Designing an antibody Fv against an Amycolatopsis DUF1918 protein

The target is a DUF1918 domain-containing protein from an unclassified Amycolatopsis, and its binding site spans several strands and neighbouring loops.

Target sequence: MHAQPGDWLVVKGVRLDLPEQRGRIVATGKPDGSPPFTVRWLADDRVTTVFPGSDAVVLTETEIAEQDRKERSRFERLRALRRAKRGAHDART

Starting Fv: VH: QVQLVQSGAEVKKPGSSVKVSCKASGGSFRRSYIGWVRQAPGQGLEWVGSVIPLFDIINYARKFQGRVTITADKSSNIAYMELTSLRFEDTAVYYCARAALNPIRGGSGYYLDQRYVWGQGTTVTVSS VL: QSALTQPPSASGSPGQSVTISCTGTYNDVVNIEFISWYQQHAGKVPKLMIFEVSKRPSGVPDRFSGSKSGNTASLTVSGLQAEDEADYYCSSFDFSELRLVFGGGTKLTVL

Folding the sequences together gives this model.
């Protein structure tokens, strides 16, 4: 696992019922970009030294933006399907 | 609560060695950063080295490289610091200090919680 | 030379406020967000007063406060009392070497 300052640490989690946690990687412990990392957590703005686990990934700013775009696209598709289903119901009545 | 109890005071001759112990109770010994810090009479605090038992990560201050050995016994929850080839200027109080490696909520990684708890100190006197 | 610079001494009268500075060359390795402050009375173990710049451990009076501005962290002791006379150390953490870093210490005298 390697990172640069400005990348994101995304902790997927070992529990399926918990949301992923994101933190901005402020600095890396070694010049080659390997852990530990100094991370500013999105949720509470706390800065900590992090030893990441196997459930974490490093994403660039571009990769985070792409992930968010895909999630918005999926959400809009589901909303459109629900509107179409309501419209078909109303036309029958 | 975490407590650190260190071994008793020692009087040593120049050229000999000393091994100071730091027994942790309460909390997880394995998930700890344990730092060794010394203070010579009338002087400030000086980092000697550290161990993280979970990862077997050990670091030494450059000044002590080659003379210091830090180990951790996970079965007894005791960290050790051994300093060899003792000199008069090694006369100091030697402290262990512990910070938790807390699990990231719902994850498998850890973060360092830098609220250090200190042992009572071990006075090492080097005299002829 | 210490990476964290403190004045060697500070003084104040009872009831006044005193601020002790901790100036460093903070960079990717030594982060100001890791600043802690310790109080040490003569012959005693250092006591953690402030961590993560401004947070107080349980049992530390709120007249002890921490702050930062630019490259300087500060400890402020308000309502100064005789028992506040002690040595004060700032500390940070070098996360690349996993090393505790200490300032040179400040002797606080209550006049």
């Amino acid at each position: 696992m390697h990172a640069q300052p400005g990348d994101w640490l995304v902790v997927k989690g070992v529990r399926l019922d918990l949301p992923e946690q994101r933190g901005r990687i402020v600095a890396t412990g070694k010049p080659d970009g390997s852990p530990p990392f100094t991370v500013r957590w999105l949720a509470d703005d706390r800065v900590t030294t992090v030893f990441p686990g196997s459930d974490a990934v490093v994403l660039t700013e571009t990769e985070i933006a792409e992930q968010d775009r895909k999630e918005r696209s999926r959400f809009e598709r589901l909303r459109a399907l629900r509107r179409a289903k309501r419209g078909a119901h109303d036309a029958r009545t | 609560q975490v407590q650190l109890v260190q071994s008793g005071a020692e009087v040593k001759k120049p050229g000999s060695s000393v091994k100071v112990s730091c027994k942790a109770s309460g909390g997880s010994f394995r998930r700890s950063y344990i730092g060794w810090v010394r203070q010579a009479p009338g002087q400030g605090l000086e980092w000697v080295g550290s161990v993280i038992p979970l990862f077997d990560i050990i670091n030494y201050a450059r000044k002590f490289q080659g003379r210091v050995t830090i180990t951790a016994d996970k079965s007894s929850n005791i960290a050790y610091m051994e300093l060899t080839s003792l000199r008069f200027e090694d006369t100091a109080v030697y402290y262990c200090a512990r910070a938790a490696l807390n699990p990231i909520r719902g994850g498998s990684g850890y973060y360092l919680d830098q609220r250090y708890v200190w042992g009572q100190g071990t006075t090492v006197t080097v005299s002829s | 030379q210490s990476a964290l610079t403190q004045p060697p001494s500070a003084s104040g009268s009872p009831g006044q406020s005193v601020t002790i500075s901790c100036t460093g060359t903070y960079n990717d390795v030594v982060n100001i967000e890791f600043i802690s402050w310790y109080q040490q009375h003569a012959g005693k173990v250092p006591k953690l007063m402030i961590f993560e710049v401004s947070k107080r451990p349980s049992g530390v009076p709120d007249r002890f406060s921490g702050s930062k501005s630019g490259n300087t962290a500060s400890l402020t002791v308000s309502g100064l009392q005789a028992e506040d006379e002690a040595d004060y150390y700032c500390s940070s953490f070098d996360f690349s070497e996993l090393r505790l870093v200490f300032g040179g210490g400040t002797k606080l005298t209550v006049l």

Binder residues carry VH or VL and are numbered sequentially along each chain. At the start, CDR-H3 pairs backbone to backbone with target T49 and F51 and reaches target V14 and D55, while VL covers a patch around target F37, T38 and V47. All structures and outcomes here are computed predictions, untested by experiment. Each variant is compared with its parent, the best design so far.

Is the VH G107L, VL E52W variant a weaker or stronger partner for the target? Weaker, the prediction suggests. In the parent, VH G107 grazes target V11, G13, V14 and D55, and VL E52 forms a salt bridge with target R46. The variant has no reliable pose. Leucine may crowd the loop, and tryptophan cannot keep the charge pair, so either could be responsible.

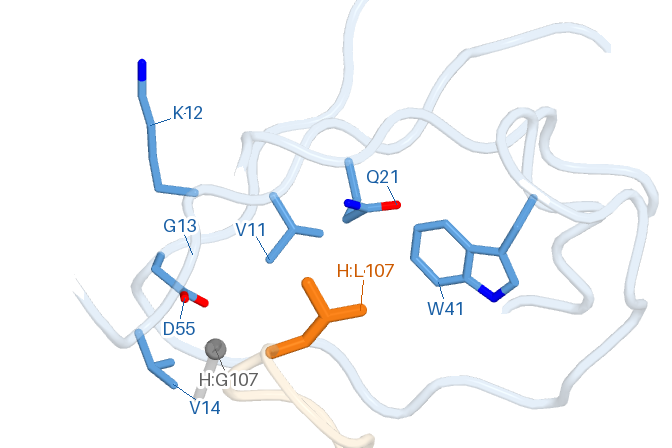
VH G107L, with the old residue in gray, the new one in orange, and target residues including V11, V14 and D55 in blue. In every panel, a dashed line is a polar contact in that particular model; the discussion ignores those that don't recur across predictions.

Is the VH I104W, VL F34T variant predicted to bind more strongly? No, it is expected to bind more weakly. VH I104 rests against target V11 and W41, and VL F34 against target V47 and T48. The new contacts are uncertain, but tryptophan may be too bulky for the first patch and threonine too small to cover the second.

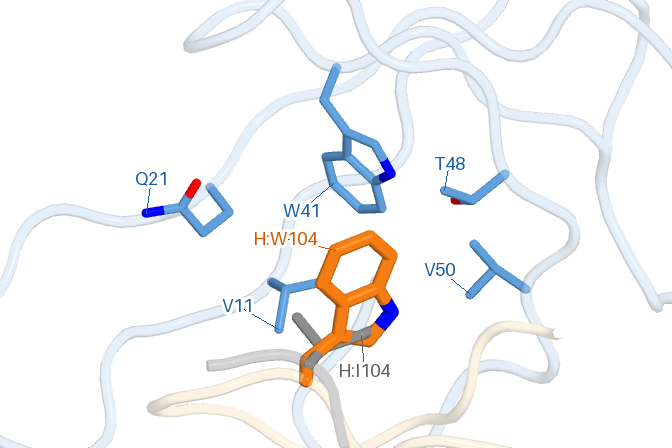
VH I104W near target V11, Q21 and W41.

Were the binder to carry VH S108H and VH Y111H, how would it fare? Likely worse than the parent. VH S108 hydrogen-bonds to the backbone of target S54 and to target D55, while VH Y111 leans on target T48. Neither histidine can be placed with confidence. Plausibly, a ring cannot reproduce the close polar contacts of serine's small hydroxyl.

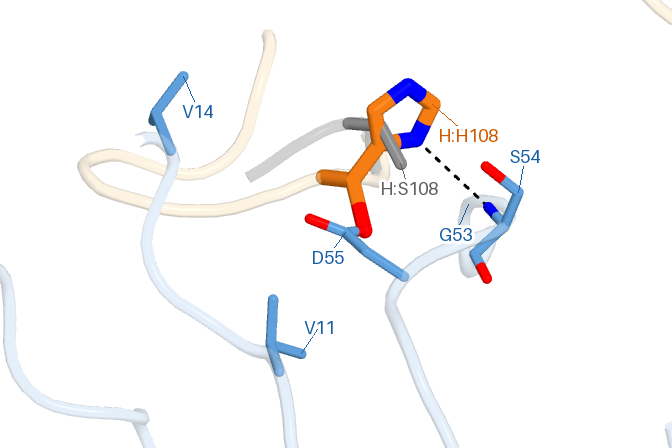
VH S108H beside target G53, S54 and D55.

Is predicted binding preserved, improved, or reduced following VH Y110H and VH L112I? Reduced. The original residues pair their backbones with those of target F51 and T49, respectively, and the variant's pose is unresolved. Side chains influence backbone shape, so even modest substitutions might disturb this pairing.

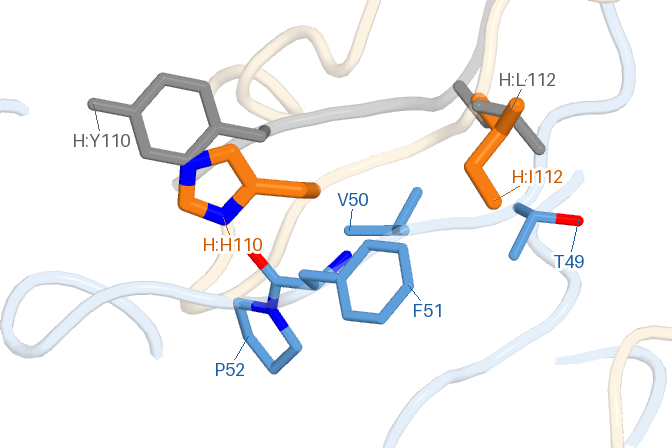
VH Y110H and VH L112I, laid onto the parent's pose beside target T49, V50 and F51.

Do VH R105F and VH Y111S make a weaker or stronger partner? Weaker, by prediction. The backbone of VH R105 hydrogen-bonds to target Q21, and VH Y111 covers target T48. No dependable arrangement emerges for the variant. Serine probably gives up the tyrosine's packing, although phenylalanine could also contribute.

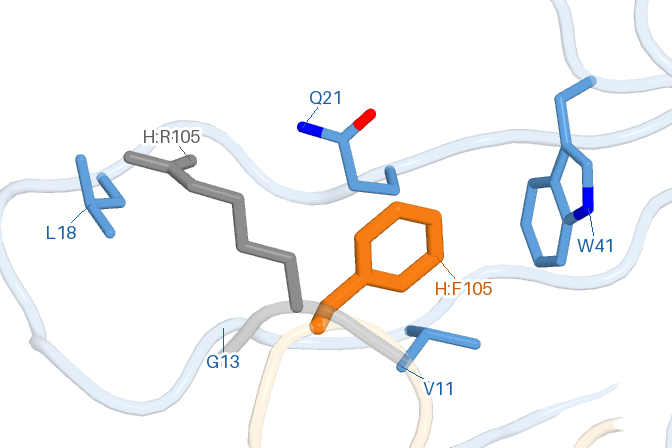
VH R105F near target L18, Q21 and W41.

Is the VH R105H, VL E97Q variant predicted to bind more strongly? Yes, and it becomes the parent. VH H105 only brushes target Q21, where arginine made a backbone hydrogen bond, and VL position 97 has no lasting target contact before or after. Each mutation removes a charge, but the contacts do not explain the gain.

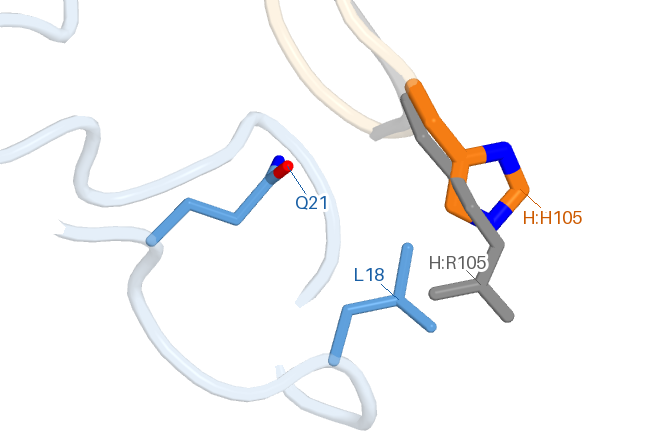
VH R105H beside target L18 and Q21.

Were this parent to carry VH L101S and VH G106D, how would it fare? Likely far worse. VH L101 lies against target F51, and VH G106 lightly touches target V14. The variant finds no convincing pose. Serine may leave the aromatic ring poorly covered, and aspartate may restrict a turn that glycine permits.

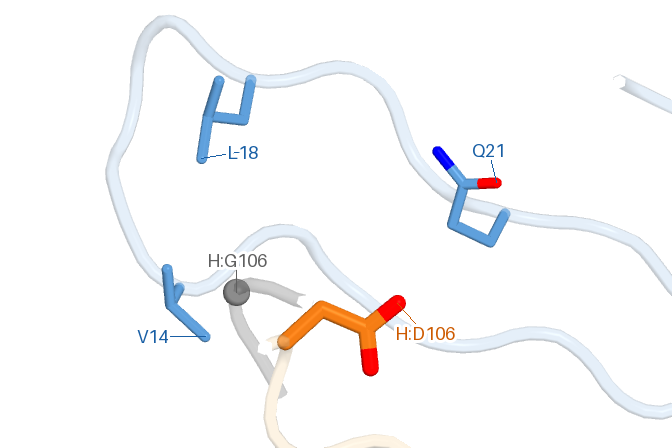
VH G106D near target V14, L18 and Q21.

Is modelled binding preserved, improved, or reduced following VH Y111N and VL D28Y? Greatly reduced. In the parent, VH Y111 contacts target T48 and VL D28 contacts target V26; where their replacements sit is unclear. Histidine, serine and asparagine at VH 111 all accompany losses, hinting that a large aromatic side chain matters, though none is tested alone.

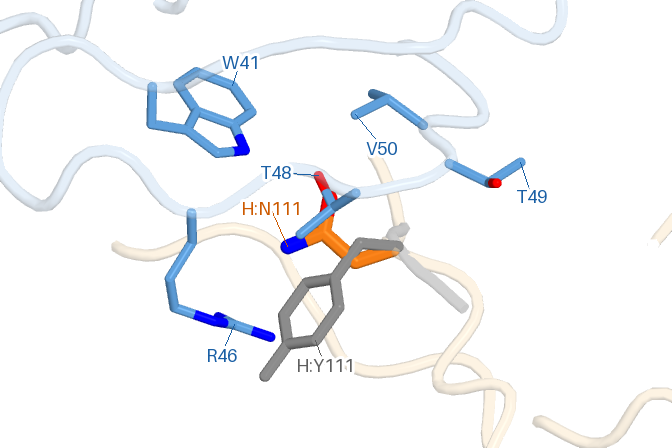
VH Y111N near target W41, R46 and T48.

Is the VH F55V, VL F95I variant a weaker or stronger partner? Much stronger, as computed, and both mutations are carried forward. VH V55 gives up the phenylalanine's contact with target F51. VL I95 keeps target A27, T28, G29 and F37 but releases P36, T38 and T49, while VL F34 picks up target T38. Smaller hydrophobic side chains may let the surfaces settle together, though neither mutation can be credited separately.

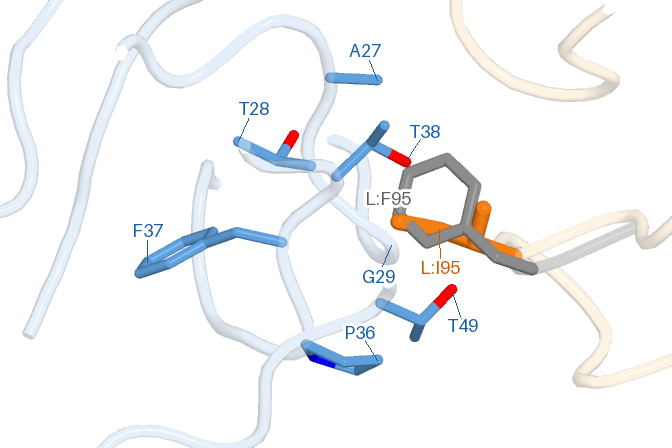
VL F95I among target A27, T28, G29, F37 and T38.

Is the VH H105F, VH Y110R variant predicted to bind more strongly? No, far more weakly. In this parent, the backbone of VH H105 bonds to target Q21, and that of VH Y110 pairs with target F51. The variant cannot be positioned reliably. Both phenylalanine at VH 105 and loss of VH Y110 again accompany a decline, so either may be unfavorable.

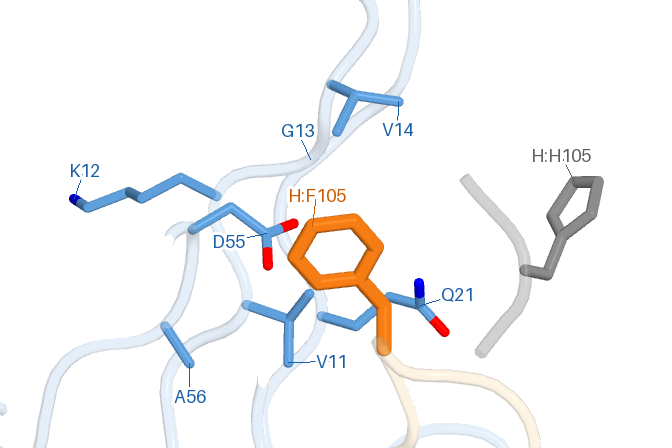
VH H105F, laid onto the parent's pose near target V14, Q21 and D55.

Were the binder to carry VH I52F and VH L112E, how would it fare? Likely far worse than the parent. VH I52 nestles against target F51, and VH L112 pairs with the backbone of target T49. With no trustworthy pose, the reasons are tentative: phenylalanine may crowd the target ring, or glutamate may bury an unpaired charge.

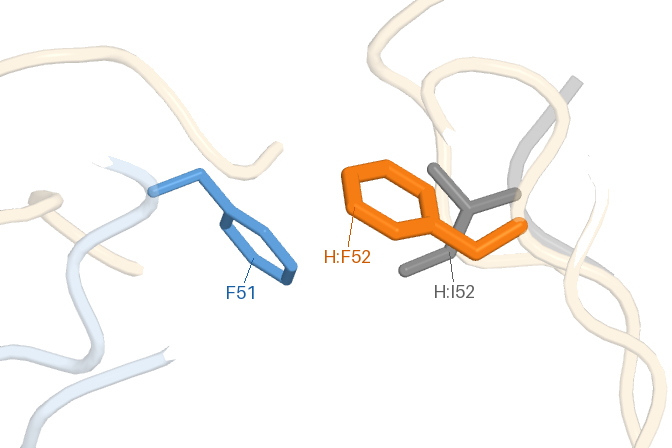
VH I52F, laid onto the parent's pose beside target F51.

Is predicted binding preserved, improved, or reduced following VL K55R and VL I95P? Preserved, and the parent stays. VL R55 adds contact with target R46 but keeps a positive charge beside it. VL P95 trades packing against target A27, T28, G29 and F37 for glancing contact with P36, T38 and T49. VL F93 gains target T49, while VH Y111 loses a hydrogen bond to target R46. These shifts may roughly cancel.

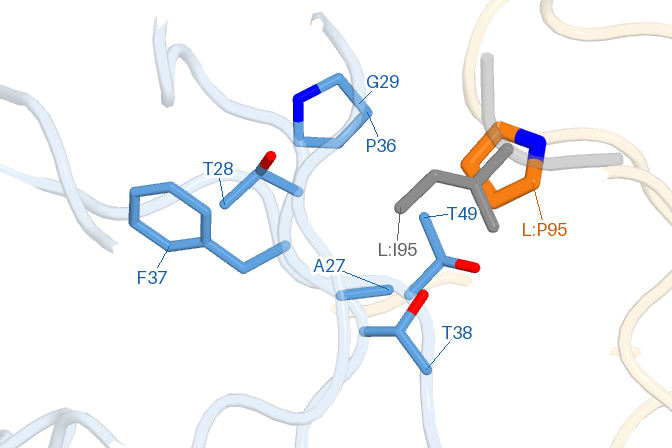
VL I95P near target G29, P36, F37, T38 and T49.

Do VH L101V and VH Y110D make a weaker or stronger partner? Far weaker, the prediction indicates. Both original residues engage target F51, leucine through packing and tyrosine through its backbone. The new geometry is uncertain, but valine has a shorter reach and aspartate is poorly suited to strand pairing.

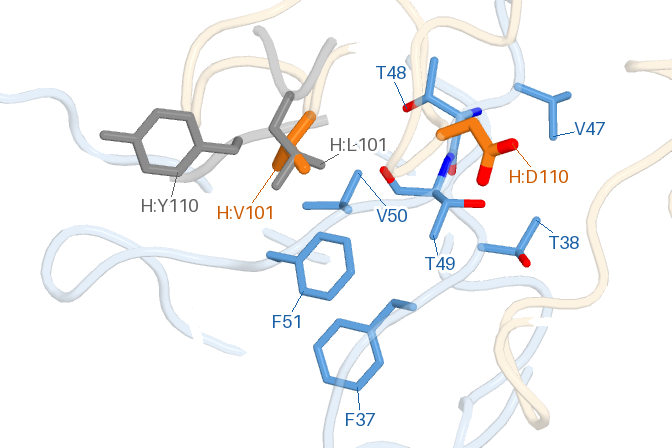
VH Y110D and VH L101V, laid onto the parent's pose near target T49, V50 and F51.

Is the VH G107S, VL D28I variant predicted to bind more strongly? Yes, and it becomes the parent. VH S107 replaces glycine's faint contacts with a hydrogen bond to target D55, while VL position 28 skims target A27 before and after. Elsewhere, VH I104 loses target V11, and target R46 loses its VH Y111 hydrogen bond and its packing with VL E52, although the salt bridge remains. A small hydroxyl may suit this spot better than the earlier leucine, but its effect is not isolated.

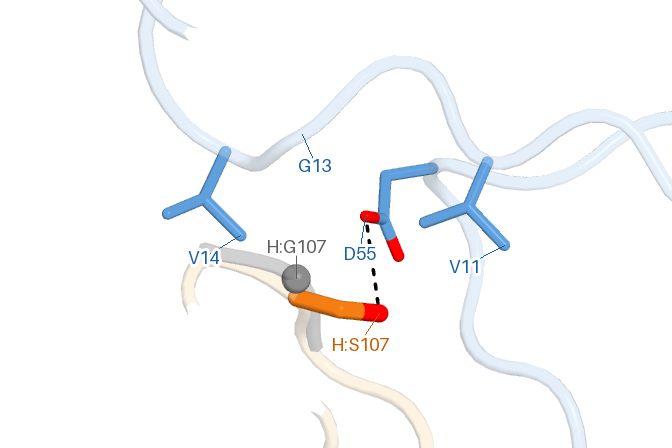
VH G107S beside target V11, G13, V14 and D55.

Were the binder to carry VH G106R and VL F34W, how would it fare? Likely worse than the parent. VH R106 contacts target K12 and L16 in place of glycine's backbone bond with target V14. VL W34 keeps target T38, V47 and T48, adding T49 and a hydrogen bond to the V47 backbone. Meanwhile, VH I104 loses target W41, VH H105 trades target Q21 for V14, and VH S107 swaps its bond to target D55 for backbone pairing with S54 and D55. This CDR-H3 rearrangement may cost more than tryptophan adds.

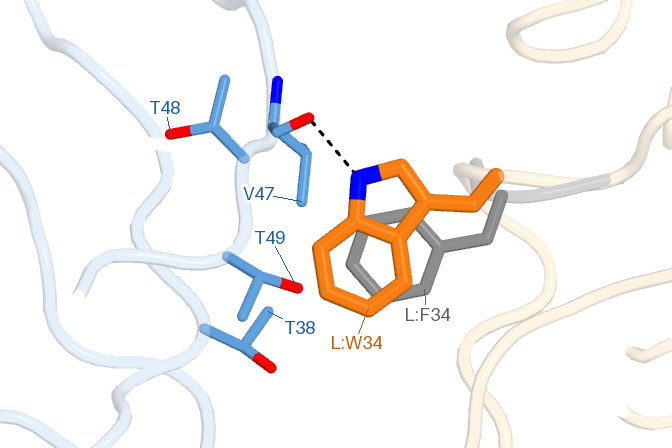
VL F34W against target T38, V47, T48 and T49.

Is computed binding preserved, improved, or reduced following VL F34R and VL K55N? Preserved, so the parent is retained. VL R34 keeps target V47 and hydrogen-bonds to T49, but loses T38 and T48. VL N55 removes the like charge near target R46 and makes no persistent contact, while VH L112 gains packing against target T49. These changes may offset the missing ring.

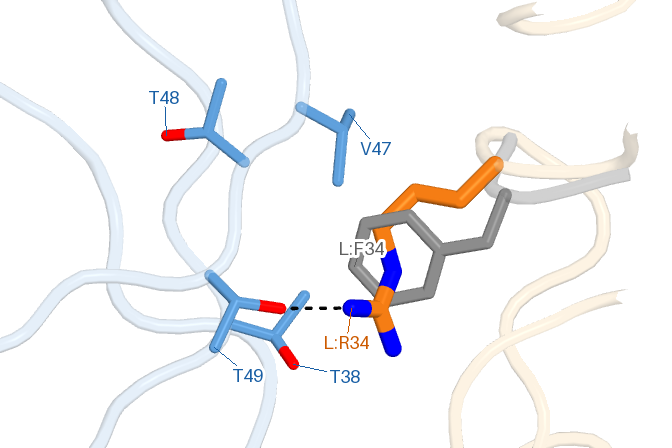
VL F34R beside target T38, V47, T48 and T49.

The best design overall carries VH F55V, R105H and G107S with VL D28I, F95I and E97Q. It is predicted to be far better than the start, with a confidently modelled interface.

Final Fv: VH: QVQLVQSGAEVKKPGSSVKVSCKASGGSFRRSYIGWVRQAPGQGLEWVGSVIPLVDIINYARKFQGRVTITADKSSNIAYMELTSLRFEDTAVYYCARAALNPIHGSSGYYLDQRYVWGQGTTVTVSS VL: QSALTQPPSASGSPGQSVTISCTGTYNIVVNIEFISWYQQHAGKVPKLMIFEVSKRPSGVPDRFSGSKSGNTASLTVSGLQAEDEADYYCSSFDISQLRLVFGGGTKLTVL

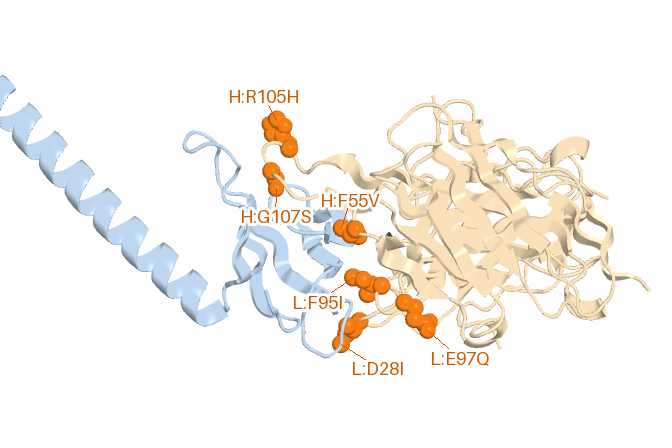
The final complex, with the target pale blue, the binder pale orange, and side chains that differ from the start as orange spheres.

What does this target want from a binder? Since mutations come in pairs, preferences at single positions are inferences. The predictions favor keeping VH Y110, Y111 and L112 along target T48 to F51, with aliphatic VH I52, VH L101 and VL L98 around target F51 and VH I104 against target W41. They favor glycine at VH 106 beside target V14, and small hydroxyls at VH 107 and 108 for target D55.

They also favor the pairing of compact hydrophobic VH V55 and VL I95, and the best design has acidic VL E33 and E52 opposite target R40 and R46. VL 34, 55 and 95 tolerate some variety. The changes to avoid, by these predictions, are added bulk at VH 104 or 106 to 108, and polar or charged replacements at VH 110 to 112.